Reading a Minibinder Interface on a Phage Head-Tail Adapter

A phenylalanine on one of the target's helices offers a broad, greasy ring for a binder to lean against. The target is a phage head-tail adapter protein from Staphylococcaceae, and the binder is a helical miniprotein of 80 residues. Every structure here is modelled, and every verdict on binding is a prediction drawn from those models, not a measurement.

Target sequence: MFDYMNEYPHTIEYGSIQKVGKYPNQKEGFVATGKVQGFMDTLNSFEQLQFHQMNMTVSRSLFTPYTFKFNPKKTYFKYDDKVYQCVSDLNDQGGMNEVNQTMLQVTNYGQD

Starting binder: DEEEKKKVIKTLIKMKKIMLKEVLKLKDSPEKDIIKEYIEQEIKEAKEALASGPGKDEVVPLMMAYHVVKRLLKKLKKKQ

This is the structural model for those sequences.
């Protein structure tokens, strides 16, 4: 990969969904664990349609340094006031070993 | 279904060919050559998957690879 594949201009929060508040009014919400520098790319409508034809909803392609380790089944990302979850196991950057790529879908956890 | 997966792969090939045409219009540079070769290899792999009867495990990496190339192209255009 080129040196500019290592450009990570976006500050992205990562964390988990946890129950907040008191019983019986507990609600699930995003709780940040930390921040990572990454590249949070968008998909246009045609690109989203291609994933939709595979029965997947994808709105972002997130690139992070391969040294950023996380569990895609439990980790959520927050960026630009939206909370995202990983789409299936679309988190792998094996071959060239320089970059994680994670496909994300927006959740309702970041809404008012 | 196999037919729907074939449609997705055919569309990915078209989209990658469009990006290849965009790369060919850019100023010559070592970065351009590397990106060109990467797109050509990705198209070759997509055609091979189409011929072999693709499963989901073959289609998804090809879809993800498209977005890698898209990021590389954005950066190359910025340097022009």
């Amino acid at each position: 990969m080129f040196d500019y594949m290592n450009e990570y201009p976006h500050t992205i929060e990562y964390g988990s969904i946890q129950k907040v508040g008191k019983y019986p009014n507990q609600k699930e919400g995003f709780v940040a664990t930390g921040k990572v520098q990454g590249f949070m790319d968008t998909l246009n409508s045609f690109e989203q349609l291609q994933f939709h034809q595979m029965n997947m909803t994808v709105s972002r392609s997130l690139f992070t340094p391969y040294t950023f380790k996380f569990n895609p089944k439990k980790t959520y990302f927050k960026y630009d006031d939206k909370v995202y979850q990983c789409v299936s196991d679309l988190n792998d950057q094996g071959g060239m070993n320089e970059v994680n790529q994670t496909m994300l879908q927006v959740t309702n956890y970041g809404q008012d | 279904d196999e037919e729907e997966k074939k449609k997705v792969i055919k569309t990915l090939i078209k989209m990658k060919k469009i990006m290849l045409k965009e790369v060919l219009k850019l100023k010559d540079s070592p970065e351009k050559d590397i990106i060109k070769e990467y797109i050509e290899q990705e198209i070759k792999e997509a055609k091979e998957a189409l011929a072999s009867g693709p499963g989901k495990d073959e289609v998804v990496p090809l879809m993800m690879a498209y977005h890698v190339v898209k990021r590389l192209l954005k950066k190359l255009k910025k340097k022009q």

That phenylalanine is F46. At the start, the binder's first helix lies against target F46, Q50 and M54, and its second reaches target F2 and Y4. Its third crosses the site, meeting target M103 and the acids D41, E47 and E7. Each design is built from, and compared with, the best so far, which we call the incumbent.

1. Problem: Are V to I at position 8, M to A at 15 and L to K at 76 likely to hurt the interaction? Solution: Yes, the predicted harm is large, and no reliable complex emerges. In the incumbent, binder V8 rests on target Q53 and M54, binder M15 covers target F46, and binder L76 only grazes target Y4. Alanine is probably too short to cover that ring, but three simultaneous mutations leave the blame unassigned.

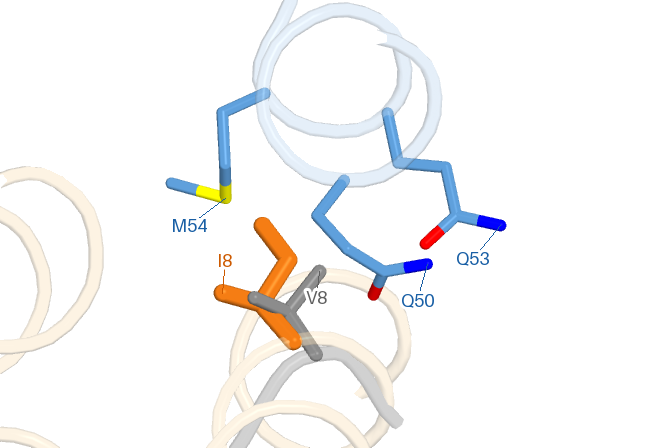
V to I at position 8, laid onto the incumbent's pose near target Q50, Q53 and M54, with the old side chain gray, the new one orange and target residues blue. Dashes in these pictures mark polar contacts in a single prediction; the description keeps to bonds found in a majority of the models.

2. Problem: Would you keep or drop a design with E to Q at position 2, T to L at 11 and Y to F at 66? Solution: Drop it; predicted binding suffers badly, and its placement is uncertain. Binder E2 makes no lasting contact, but T11 lies against target F46 and Q50, and binder Y66 hydrogen-bonds to target E47. Phenylalanine cannot make that bond, and leucine may crowd its neighbours, though neither explanation is tested alone.

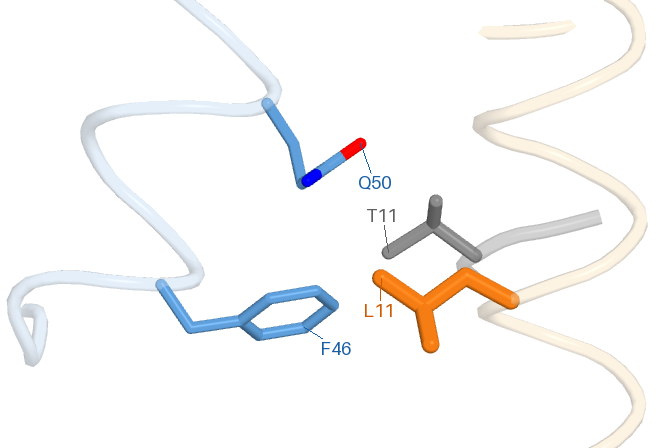
T to L at position 11, beside target F46 and Q50.

3. Problem: Do V to L at position 8, I to E at 34 and K to Y at 70 undermine what the incumbent does well? Solution: No, they are predicted to build on it, and this design becomes the incumbent. The longer binder L8 adds target Q50 to Q53 and M54, while binder E34 touches target F2 as isoleucine did. Binder Y70 rests on target N44, giving up lysine's salt bridge to E47 and hydrogen bond to the T42 backbone. Elsewhere, binder L12 and Y66 settle on target F46, and binder H67 hydrogen-bonds to target D41, although a few other contacts lapse. Better packing may outweigh the lost charge pair, but the three mutations share the credit.

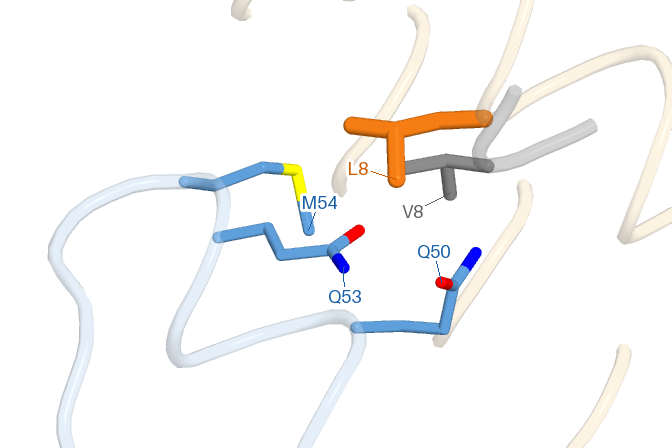
V to L at position 8, beside target Q50, Q53 and M54.

4. Problem: Would you expect K to V at position 75 to loosen the binder's hold? Solution: Yes, the predicted hold loosens, so lysine stays. Both side chains touch target Y4, but only binder K75 forms a salt bridge with target E7. Valine is short and uncharged, so the missing bridge is the likely cost.

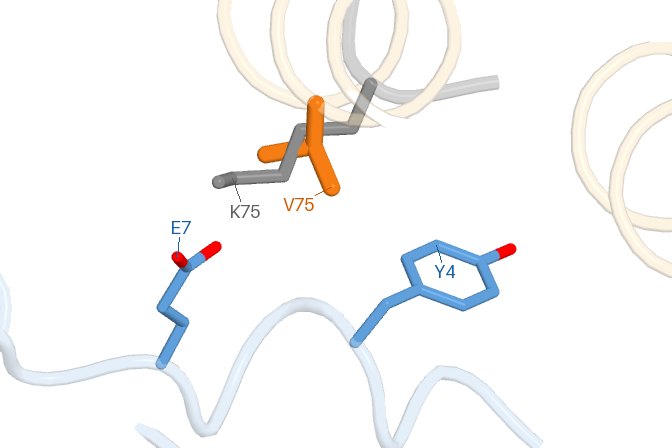
K to V at position 75, beside target Y4 and E7.

5. Problem: With L to E at position 62, would you call the binder stronger or weaker? Solution: Much weaker by prediction, with no dependable binding arrangement. Binder L62 has no persistent contact with the target, so lost contacts cannot explain this. Perhaps it packs within the binder, where a buried charge would disturb the support for the third helix.

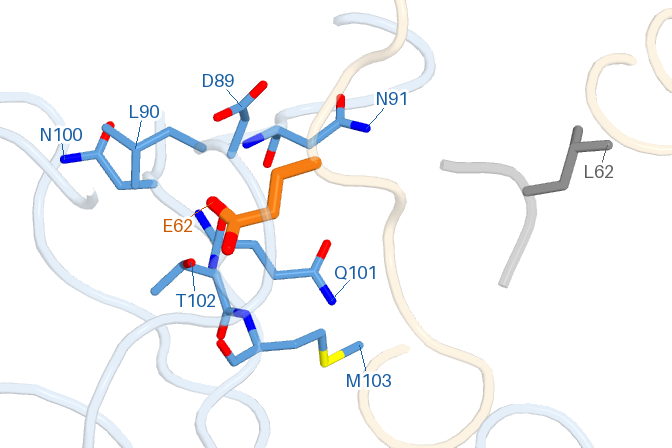
L to E at position 62, laid onto the incumbent's pose, with target residues including N91, Q101 and M103.

6. Problem: Does a design with I to L at position 35, M to S at 63 and M to Q at 64 bind more tightly than the incumbent? Solution: No; predicted binding is far weaker, and the model cannot place it with confidence. Binder I35 touches target F2, and binder M63 fits against target E47, Q50 and F51. Binder M64 spreads over the target's strands around Q101 and M103. Making both methionines polar plausibly strips away central hydrophobic packing, though their separate contributions are unknown.

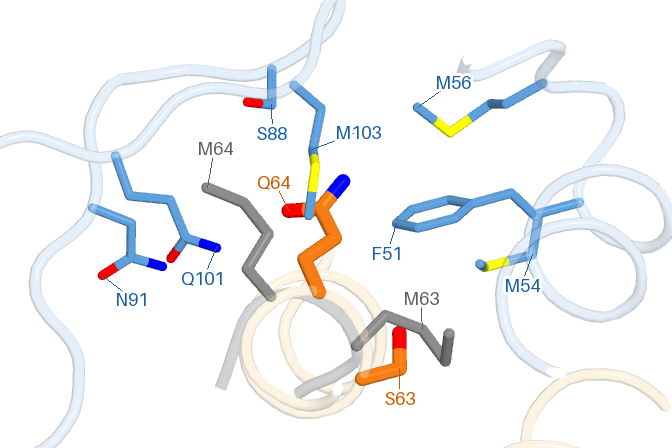
M to Q at position 64 and M to S at 63, laid onto the incumbent's pose near target F51, M54, Q101 and M103.

7. Problem: Is E to R at position 31 likely to hurt the interaction? Solution: No, predicted binding stays about the same, and the incumbent stands. Binder R31 keeps glutamate's contact with target Y4 and adds a salt bridge to target D3. Binder R71 also gains a bridge to target D41, while some packing elsewhere disappears. An exposed charge pair competes with water, which may explain why it buys so little.

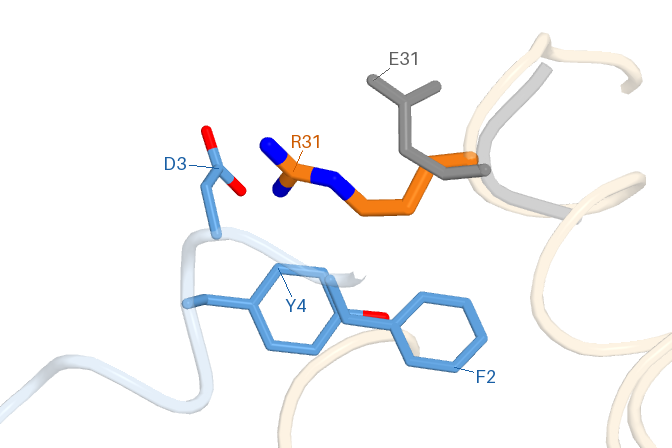
E to R at position 31, beside target F2, D3 and Y4.

8. Problem: Would you keep or drop Y to S at position 38, Y to F at 66 and L to Q at 72? Solution: Drop them; predicted binding falls sharply, leaving no trustworthy pose. In the incumbent, binder Y38 lies on target G94 and M96, Y66 on target F46 and E47, and L72 on target F2, Y4 and M5. Phenylalanine preserves a ring, whereas serine removes one and glutamine puts an amide against a greasy patch. The latter two are the likelier culprits, on chemical grounds alone.

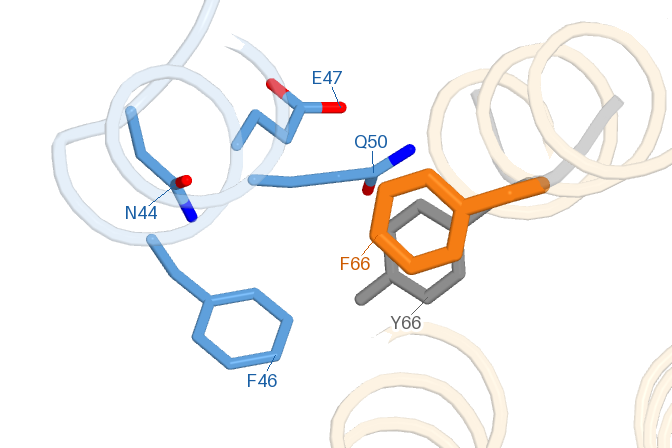
Y to F at position 66, beside target N44, F46, E47 and Q50.

9. Problem: Do E to W at position 31, Y to S at 38 and V to I at 60 undermine the incumbent's strengths? Solution: Yes, severely in the prediction, which yields no convincing complex. Two mutations add bulk, where binder E31 meets target Y4 and binder V60 meets target M56. The third again removes binder Y38 from target G94 and M96. Two failures with serine there raise suspicion without isolating the cause.

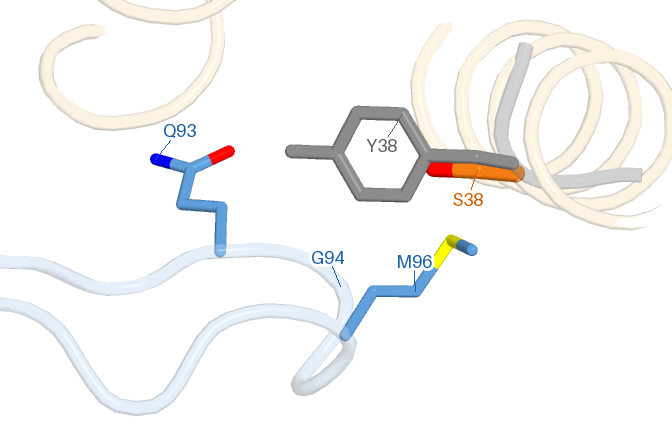
Y to S at position 38, laid onto the incumbent's pose near target Q93, G94 and M96.

10. Problem: Would you expect M to Y at position 63 to loosen the hold? Solution: Yes, the predicted loss is large, and the binder finds no secure position. Binder M63 nestles against target E47, Q50 and F51, where a flexible chain can adapt and a rigid ring probably cannot. Together with the earlier serine design, this suggests a space suited to methionine's size and shape.

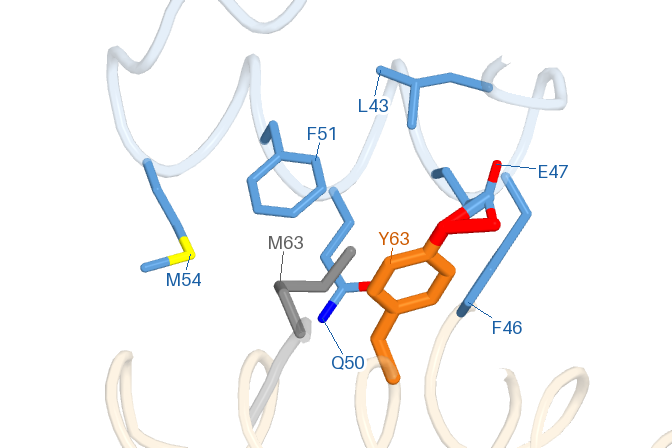
M to Y at position 63, with target residues including E47, Q50, F51 and M54.

11. Problem: With P to Q at position 61, is the binder stronger or weaker? Solution: Stronger by prediction, and this design becomes the incumbent. Either residue merely brushes target N91, so direct contact does not explain the gain. Binder R71 gains a salt bridge to target D41, and binder K75 a hydrogen bond to the target's Y4 backbone, but both also appear in design 7 without benefit. Proline lacks a backbone amide hydrogen, so replacing it may steady the third helix.

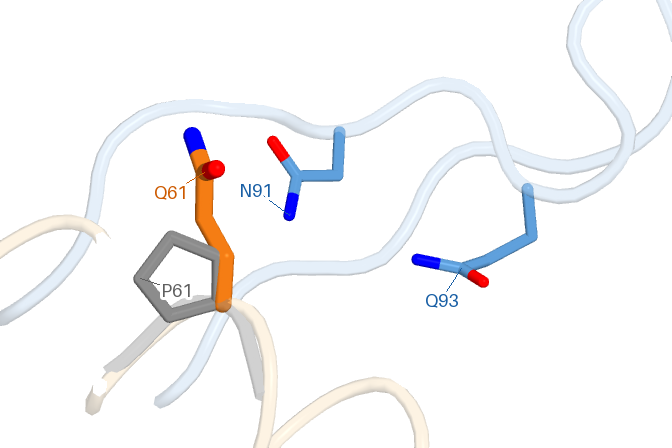
P to Q at position 61, near target N91 and Q93.

12. Problem: Does a design with Y to F at position 66, H to N at 67 and L to T at 72 bind more tightly? Solution: No; modelled binding is far weaker. Binder F66 retains the contacts with target F46 and E47. Binder H67 hydrogen-bonds to target D41 and E47 and fits against L43, S61 and F63. Asparagine bonds to target E47, S61 and Q101 and touches M103, but loses D41 and the ring's packing. Binder T72 keeps target F2 and Y4 but loses M5. New hydrogen bonds apparently fail to repay the combined losses.

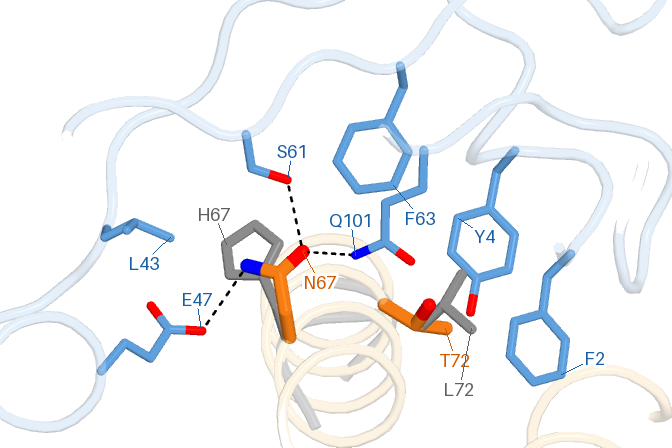
H to N at position 67 and L to T at 72, with target residues including F2, Y4, L43, E47 and F63.

13. Problem: Is Y to F at position 66, on its own, likely to hurt the interaction? Solution: No, predicted binding is about the same, and tyrosine stays. Either ring lies against target F46 and E47, so the hydroxyl seems dispensable here. That points to positions 67 and 72 for the loss in design 12. It says less about design 2, whose parent has a hydrogen bond from this tyrosine to target E47.

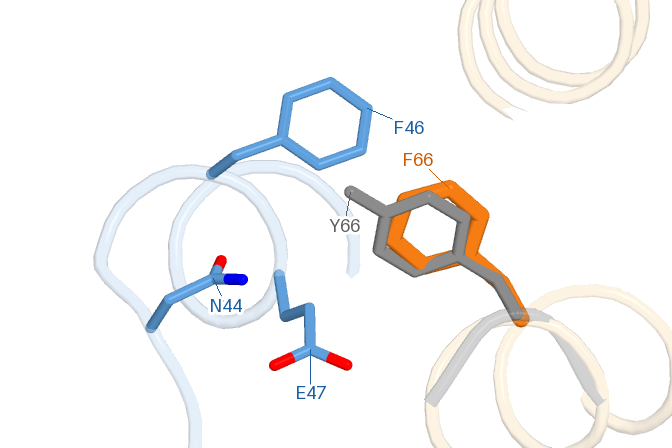
Y to F at position 66, beside target N44, F46 and E47.

14. Problem: Would you keep or drop L to V at position 12, E to G at 31 and R to K at 71? Solution: Drop them; predicted binding suffers greatly. Binder V12 scarcely reaches target F46, which leucine covers, and binder G31 loses target Y4. Binder K71 preserves arginine's contact with target F39 and salt bridge to D41, and adds M5 and F63. The shortened side chains look more suspect, especially as glycine can destabilize a helix, but none is tested alone.

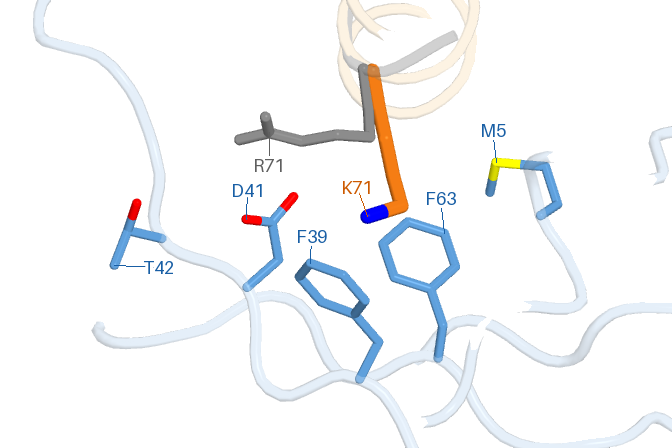
R to K at position 71, with target residues including M5, F39, D41 and F63.

15. Problem: Does M to Y at position 64 undermine what the incumbent does well? Solution: Yes, predicted binding weakens, so methionine stays. Binder Y64 keeps the backbone hydrogen bond to target Q101 and the contact with M103, reaches F51, and hydrogen-bonds to S88. However, it loses methionine's packing against target S88 and Q101. A pliable hydrophobic chain probably follows these strands better than a ring.

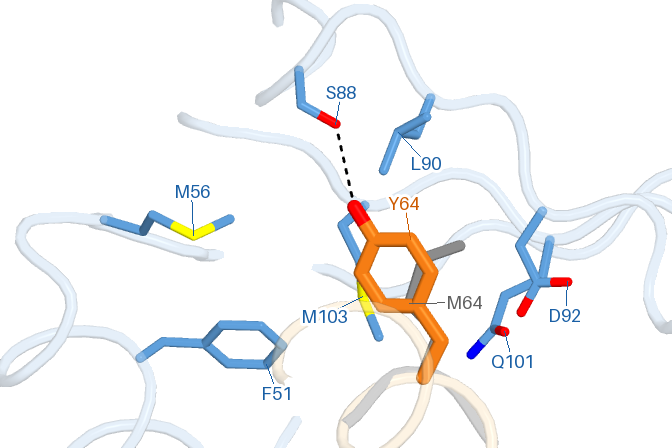
M to Y at position 64, with target residues including F51, S88, Q101 and M103.

16. Problem: Would you expect K to W at position 56 to loosen the hold? Solution: No, the predicted hold is essentially unchanged, and the incumbent remains. Lysine and tryptophan both rest on target M54, and the larger side chain finds no additional partner. Lysine's hydrocarbon stem may already supply what this spot needs.

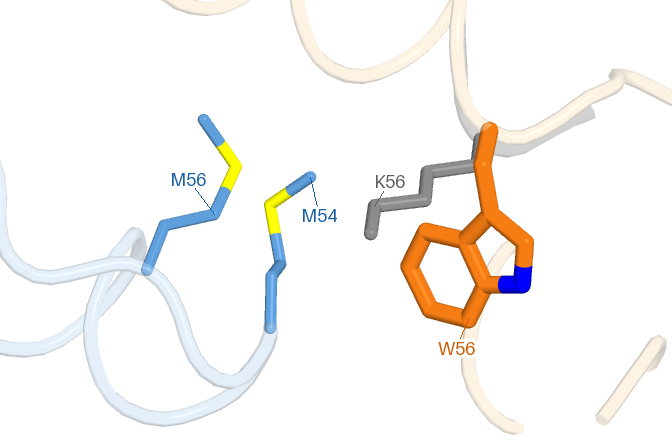
K to W at position 56, beside target M54 and M56.

The best overall is design 11, which carries V to L at position 8, I to E at 34, K to Y at 70 and P to Q at 61. Its modelled interface is confident, and it is predicted to bind far better than the start.

Final binder: DEEEKKKLIKTLIKMKKIMLKEVLKLKDSPEKDEIKEYIEQEIKEAKEALASGPGKDEVVQLMMAYHVVYRLLKKLKKKQ

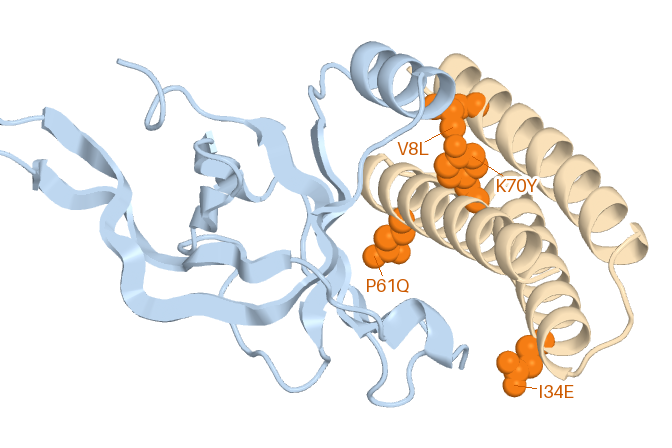
The whole final complex, with the target pale blue, the binder pale orange and side chains that differ from the start as orange spheres.

What, then, does this target want? The predictions favor flexible methionines at binder positions 63 and 64, against target F51 and M103. They favor covering target F46 with binder L12, M15 and an aromatic ring at 66, while binder L8 meets target Q50 and M54. Binder I35, Y38 and L72 gather around target F2. For the target's acids, the favored arrangement has histidine at 67 bonding to D41 and E47, a positive side chain at 71 facing D41, and lysine at 75 reaching E7. Support for several of these choices comes only from grouped mutations.

The predictions argue against tyrosine at binder 63 or 64, valine at 75 and glutamate at 62, and prefer glutamine to proline at 61. Arginine at 31 and tryptophan at 56 bring no expected gain. Above all, they favor preserving close hydrophobic packing over trading it for extra polar bonds.